# An antibody Fv against the regulatory protein ArsR

A proline in a short loop marks this site on ArsR, a regulatory protein from the Terrabacteria group. Around it lie an acidic helix, strands that mix basic and aliphatic side chains, and another helix bearing a phenylalanine and an aspartate. All structures and outcomes here are computed predictions, and none was measured in an assay.

Target: MQLTLSTISEPNRFNIIELLKQGPRSVSDLVELLNIGQPQVSRHLRILNEAGLVKVRKNAQQRIYSLEARPFQELDEWLDSFSRLWEERLDNFEDYMSDLNGKES

Starting Fv: VH: EVQLVQSGAEVKKPGSSVKVSCKASGYTFNTYNISWVRQAPGQGLEWMGVIIPEDGYENYAQKFQGRVTITADESTSTAYMELSSLRSEDTAVYYCARGGGLSVYYLGYWGQGTLVTVSS VL: NFMLTQPHSVSESPGKTVTISCTRSSGSIHHHNVQWYQQRPGSAPTTVIYENNKRPSGVPDRFSGSIDSSSNSASLTISGLKTEDEADYYCQSSDIFLTLIVFGGGTKLTVL

Binder residues carry H: or L: for the heavy or light chain, and target residues have no prefix. Numbering runs sequentially along each chain, without an antibody scheme. Each trial is made from, and compared with, the best design so far, called the reference.

## CDR-L3 and CDR-H2 against the helices

Trial 1 makes L:F97M, and predicted binding is sharply reduced. In CDR-L3, L:Phe97 rests against Leu67, Glu68, Ala69 and Phe72, while its backbone hydrogen-bonds to Lys55. The variant cannot be placed reliably on the target. Methionine is also hydrophobic, so the patch probably needs the ring's breadth and rigidity.

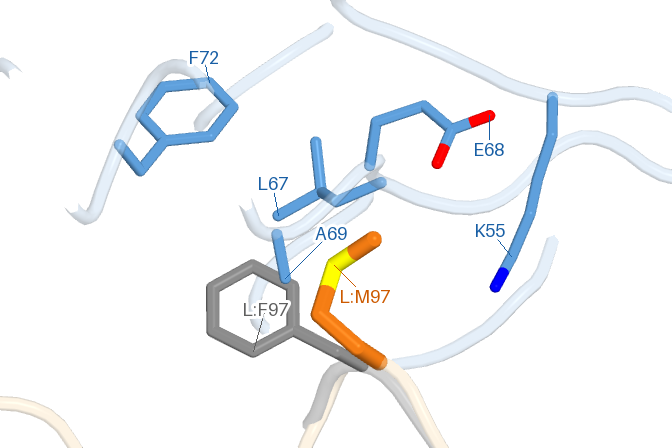
L:F97M overlaid on the reference pose, with the old side chain gray, the new one orange, and target Lys55, Leu67, Glu68, Ala69 and Phe72 blue. Here and below, any dashes link polar atoms that lie close in one sampled model; only those that persist from model to model count as bonds in the text.

Trial 2, H:E54K, comes out far ahead in the prediction. The CDR-H2 glutamate sits close to Asp29 and Glu32, acid facing acid, whereas lysine forms salt bridges with both. Turning repulsion into attraction is the likely explanation, and this variant becomes the reference.

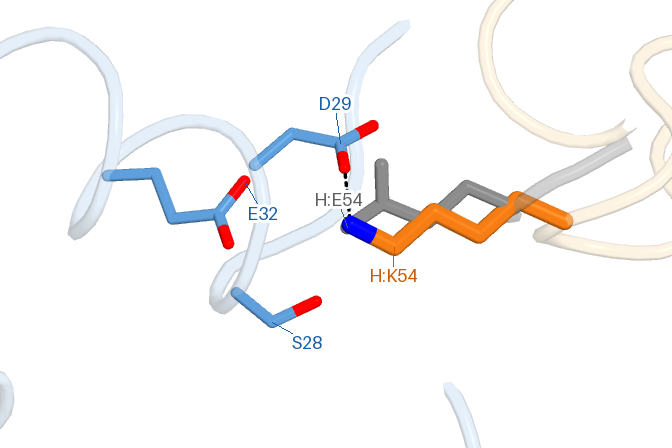
H:E54K beside target Ser28, Asp29 and Glu32.

## CDR-H2 along the strands

Trial 3 combines H:Y57N with H:L102A and scores far below the reference. H:Tyr57 lies across Pro24, Arg57 and Ile64. Asparagine keeps Ile64 and hydrogen-bonds to Arg57, but no longer reaches the proline. In CDR-H3, H:Leu102 only grazes Gln22, Arg25 and Leu33. Alanine loses the last of these, while H:Ser103 settles against Gln22.

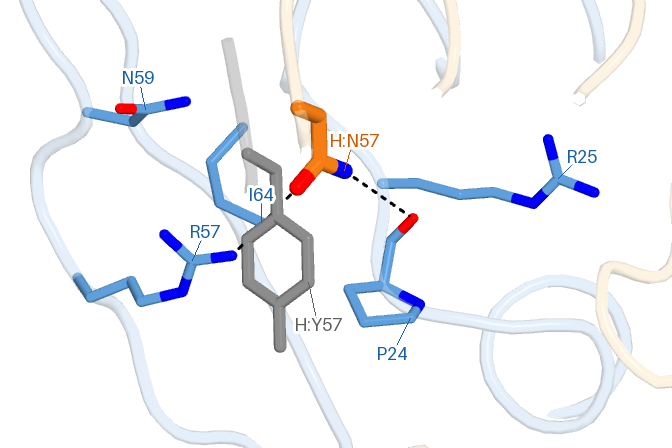
H:Y57N among target Pro24, Arg25, Arg57, Asn59 and Ile64.

With H:Y57I and L:F97L in trial 4, the modelled interface deteriorates severely. Both rings give way to smaller branched side chains, and no dependable pose emerges. Lost packing around Pro24, around Phe72 or at both places could be responsible.

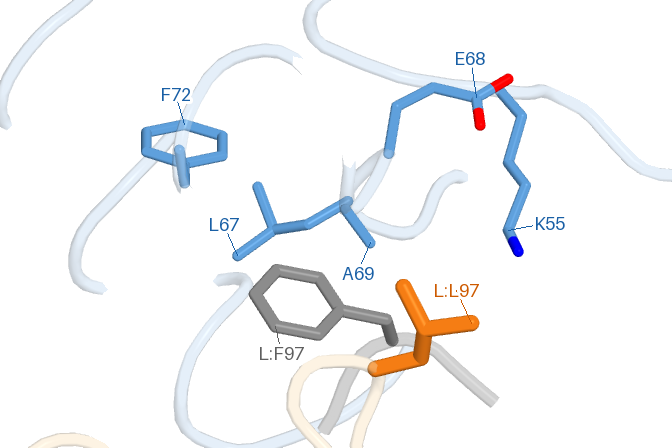
L:F97L overlaid on the reference pose, near target Leu67, Ala69 and Phe72.

Trial 5 takes H:Y57N alone and is expected to give a weaker binder. Asparagine again bonds to Arg57 and leaves Pro24. New contacts from H:Asp55 to Gln62 and from H:Ser103 to Gln22 apparently cannot replace the ring. The loss is milder than in trial 3, suggesting that H:L102A adds a cost there despite that leucine's sparse contacts.

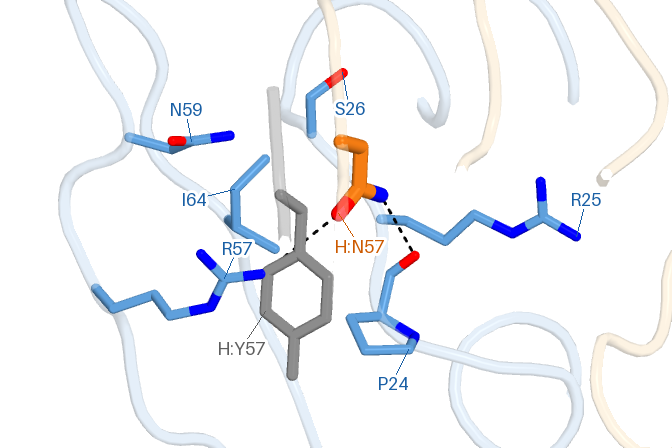
H:Y57N with target Pro24, Ser26, Arg57 and Ile64.

Trial 6 pairs H:D55Q with L:I96W, and predicted binding is reduced. Glutamine gives up the aspartate's hydrogen bond to Ser26, bonding instead to Asp29 and the Pro24 backbone and leaning on Arg25. Tryptophan keeps the isoleucine's contact with Lys21, adds a bond to its backbone and reaches Leu67. Elsewhere, L:His30 loses its bond to Asp76. The lost bonds may outweigh the additions, but neither edit can be singled out.

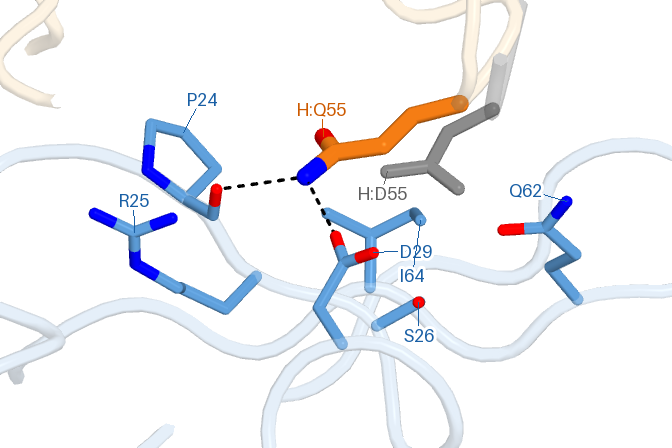
H:D55Q near target Pro24, Arg25, Ser26 and Asp29.

## The proline loop and its flanks

In trial 7, H:N33S and L:T99V together score above the reference, and both are carried forward. Neither residue at H:33, in CDR-H1, holds a steady contact with the target. Valine meets Pro24 as threonine does, with a methyl replacing the hydroxyl, which may suit the nonpolar ring. H:Ile52 also comes against Pro24, and the H:Leu102 backbone bonds to Arg25. The loop seems better seated, though the credit belongs to the pair.

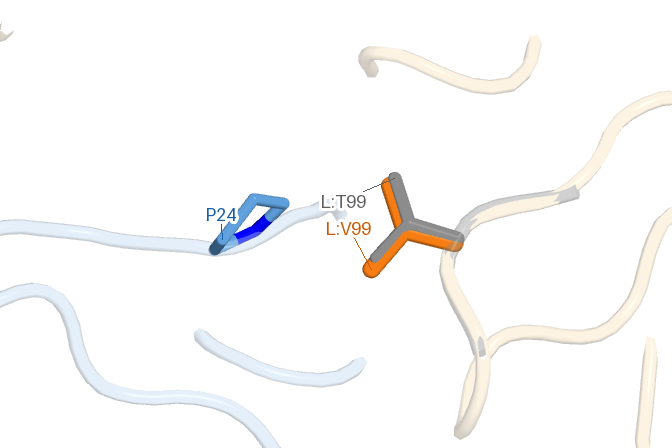
L:T99V against target Pro24.

Trial 8 introduces H:S103L and L:F97L and falls far behind in the prediction. H:Ser103 merely brushes Gln22, whereas L:Phe97 covers the patch around Leu67 and Phe72. Losing the ring is the likelier cause, but the variant has no trustworthy pose to inspect.

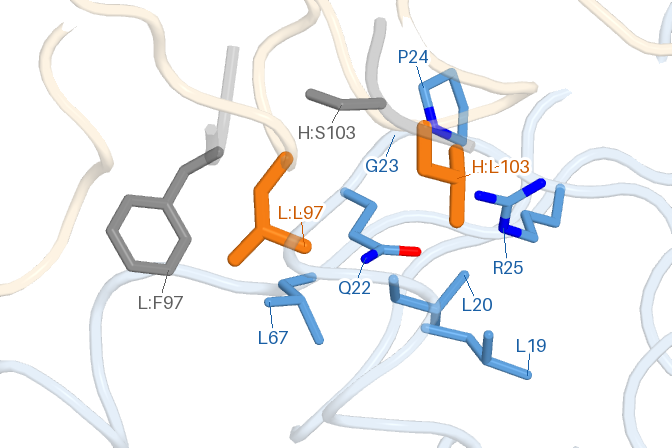
L:F97L and H:S103L overlaid on the reference pose, with target Gln22, Pro24, Arg25 and Leu67.

H:Y105L, in trial 9, is expected to make a much weaker binder. This CDR-H3 tyrosine lies over Gln22 and Gly23, and with leucine the placement of the Fv becomes uncertain. Glycine leaves the main chain exposed, a surface that a flat ring probably covers better than a branched side chain.

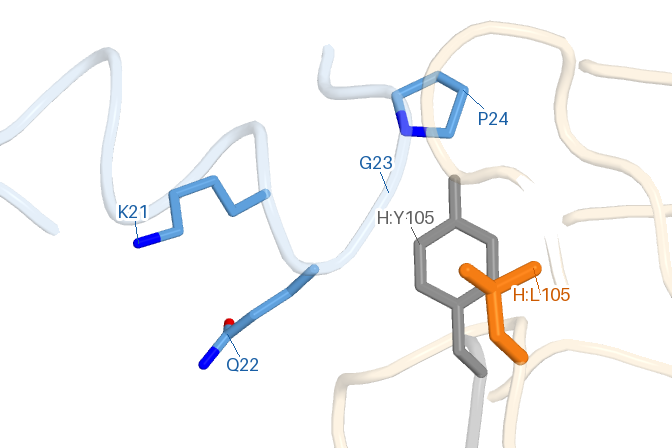
H:Y105L beside target Lys21, Gln22, Gly23 and Pro24.

Trial 10 makes L:H30Q and L:I96L, and the modelled interface deteriorates markedly. In CDR-L1, the histidine's hydrogen bond to Asp76 disappears, and glutamine finds no lasting partner. At L:96, isoleucine rests on Lys21, while its differently branched isomer touches Leu67 instead. Either change could contribute.

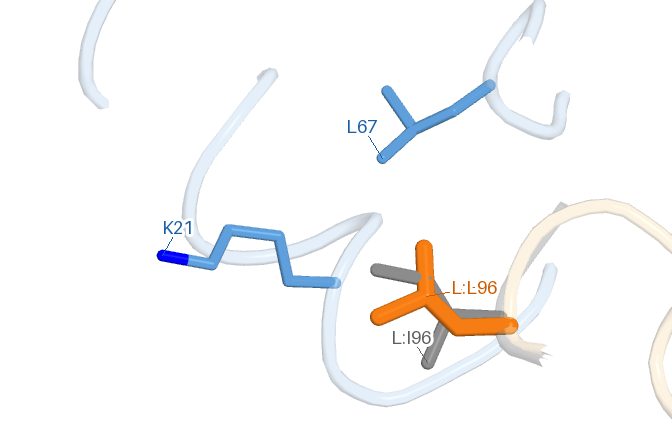
L:I96L with target Lys21 and Leu67.

Trial 11, carrying H:D55H and L:V99M, scores below the reference. Histidine keeps the contacts with Asn59 and Ile64 and bonds to Asp29, but loses Ser26. Methionine stays on Pro24, as valine does. As in trial 6, the Ser26 bond may be worth more than relief from the like charge of Asp29, although a second edit clouds both comparisons.

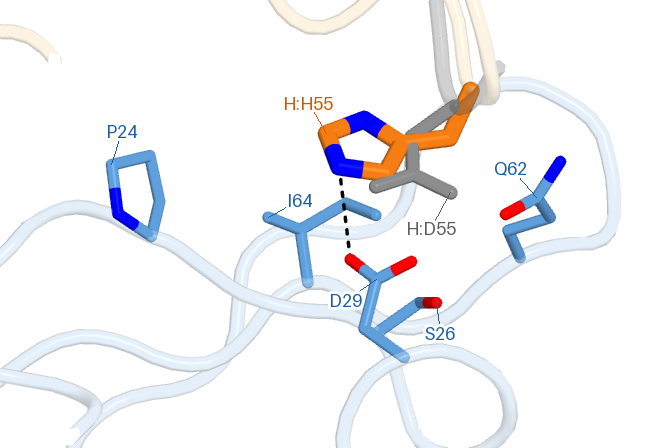
H:D55H among target Ser26, Asp29, Gln62 and Ile64.

For H:I52Y in trial 12, predicted binding is reduced. Isoleucine and tyrosine both touch Pro24, so the contacts do not explain the difference. The larger side chain may be harder to accommodate beside the loop.

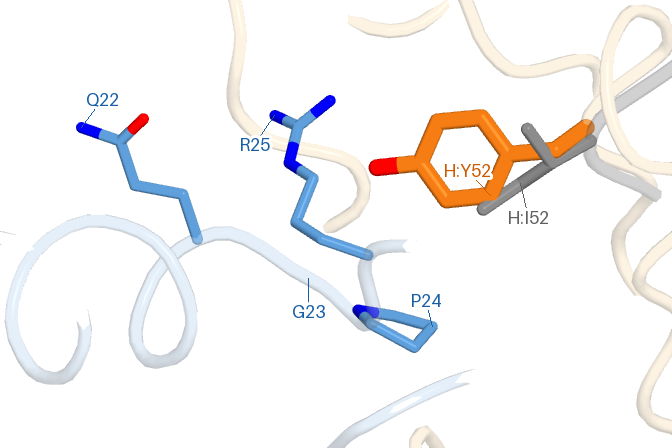
H:I52Y near target Gln22, Gly23, Pro24 and Arg25.

## The basic residues of the strands

Trial 13 makes H:Y57D and comes out far behind in the prediction. Aspartate forms a salt bridge with Arg57 and keeps Ile64, but gives up Pro24. H:Ile52 also leaves the proline, and the H:Glu58 backbone loses its bond to Arg57. The Gln62 and Gln22 contacts of trial 5 reappear. The tyrosine seems to support its neighbours in a way that a charge pair cannot.

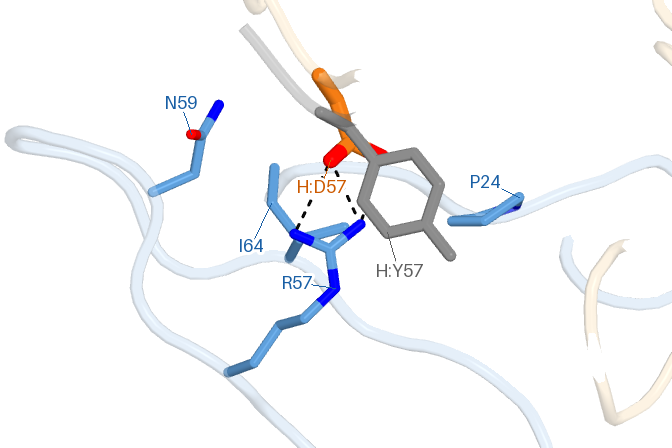
H:Y57D with target Pro24, Arg57, Asn59 and Ile64.

Trial 14 joins H:S103Y to L:F97L, and predicted binding drops steeply. The model settles on no reliable pose, so whether tyrosine extends the serine's faint contact with Gln22 is unknown. Every variant lacking L:Phe97 fares this way, which points to the ring's packing around Phe72, although leucine is never tested alone.

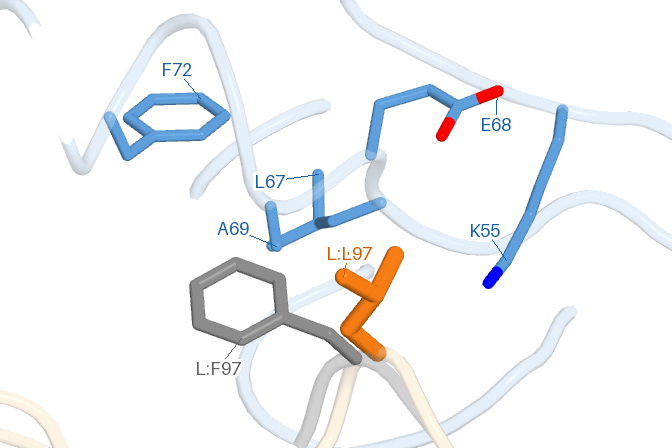
L:F97L overlaid on the reference pose, beside target Lys55, Leu67 and Phe72.

With L:L98E in trial 15, the modelled interface improves. Leucine hardly reaches Lys55, whereas glutamate forms a salt bridge with it. In contrast to trial 13, the charge pair costs little existing packing, which is probably why it pays. The edit joins the reference.

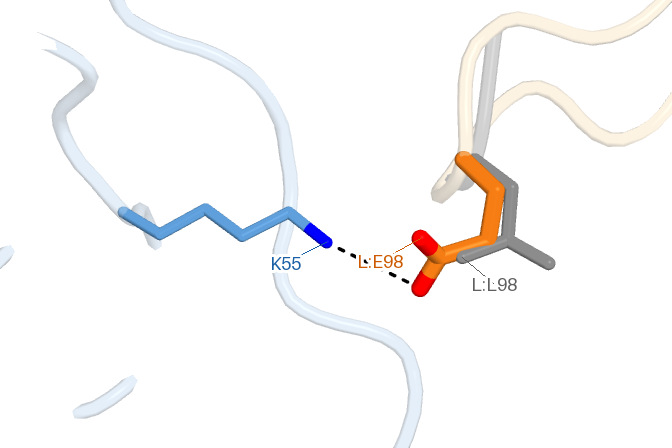
L:L98E beside target Lys55.

## CDR-L1 and the Asp76 helix

Trial 16, L:H30G, leaves predicted binding essentially unchanged, and the reference stays. Glycine loses the histidine's hydrogen bond to Asp76, but neighbouring L:His31 gains one, perhaps compensating. A hydrogen bond from H:Tyr57 to Arg57 also disappears.

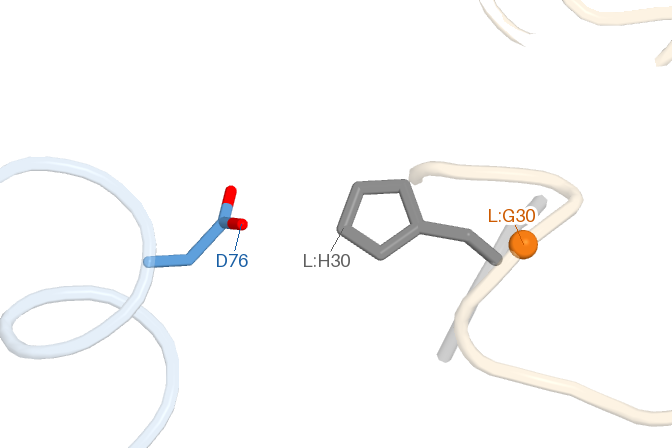
L:H30G near target Asp76.

Trial 17 combines H:T31S with L:H31M and is expected to give a stronger binder, so both edits are kept. L:His31 touches only Asp76, while methionine stretches across Phe72, Gln73 and Asp76. L:His30 also gains packing against Asp76, although H:Tyr57 loses its hydrogen bond to Arg57. Neither threonine nor serine at H:31 engages the target steadily. Broader coverage of the helix is a plausible cause, but the edits are not tested separately.

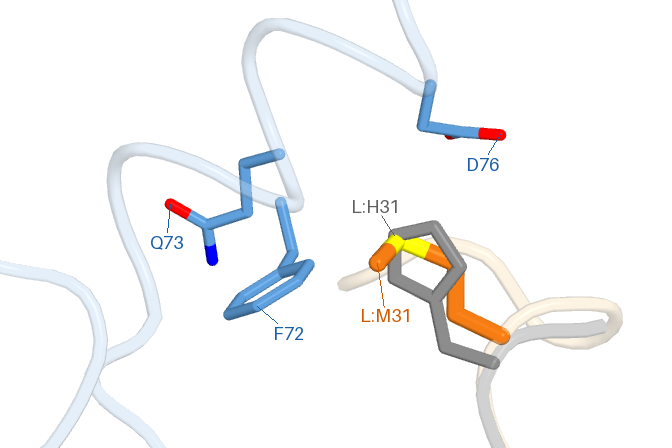
L:H31M along target Phe72, Gln73 and Asp76.

In trial 18, L:H30T scores about level with the reference and is not adopted. Histidine both bonds to Asp76 and lies against it, whereas threonine scarcely meets it. Together with the glycine result, this suggests that the contact is dispensable. It also casts suspicion on L:I96L in trial 10, though glutamine at L:30 could carry its own cost.

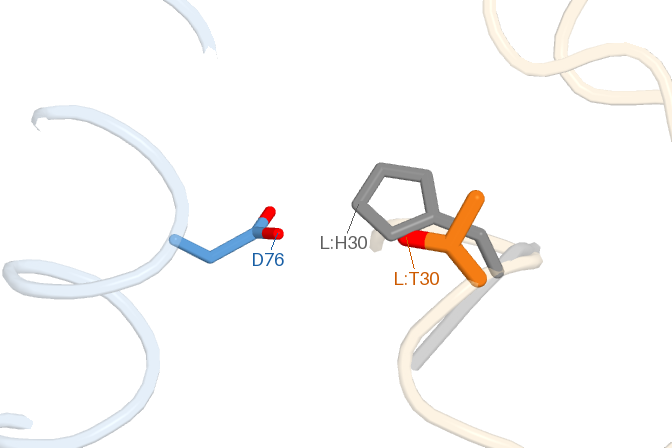
L:H30T beside target Asp76.

## The whole interface

The best design overall comes from trial 17 and carries H:T31S, H:N33S, H:E54K, L:H31M, L:L98E and L:T99V. It comes out far ahead of the start in the prediction, with a confidently modelled interface.

Final Fv: VH: EVQLVQSGAEVKKPGSSVKVSCKASGYTFNSYSISWVRQAPGQGLEWMGVIIPKDGYENYAQKFQGRVTITADESTSTAYMELSSLRSEDTAVYYCARGGGLSVYYLGYWGQGTLVTVSS VL: NFMLTQPHSVSESPGKTVTISCTRSSGSIHMHNVQWYQQRPGSAPTTVIYENNKRPSGVPDRFSGSIDSSSNSASLTISGLKTEDEADYYCQSSDIFEVLIVFGGGTKLTVL

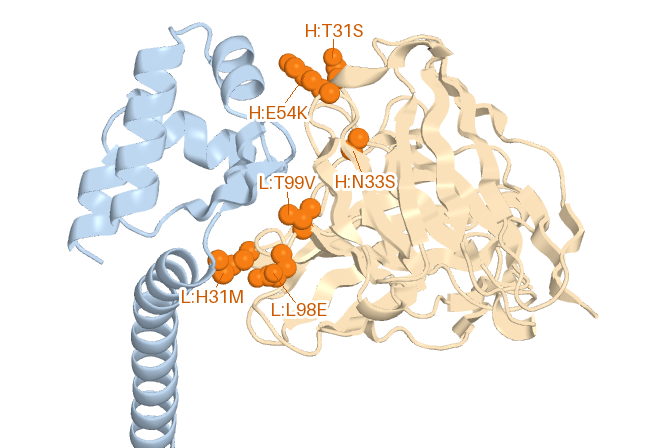
The final complex, with the target pale blue, the binder pale orange and the side chains that differ from the start as orange spheres.

The predictions favor a binder built on aromatic rings: L:Phe97 on the patch around Leu67 and Phe72, H:Tyr105 over Gln22 and Gly23, and H:Tyr57 across Pro24, Arg57 and Ile64. Around these they favor complementary charge, with lysine at H:54 facing Asp29 and Glu32 and glutamate at L:98 facing Lys55. Pro24 appears to suit compact nonpolar partners at H:52 and L:99. With less certainty, since the evidence comes from paired edits, the predictions also favor methionine at L:31, isoleucine at L:96, leucine at H:102 and an aspartate at H:55 that bonds to Ser26. Position L:30 tolerates smaller residues.

The changes to avoid are an acid at H:54, a bulky ring at H:52, and the exchange of any of the aromatic anchors for an aliphatic or small polar side chain, even one that offers a new hydrogen bond or salt bridge.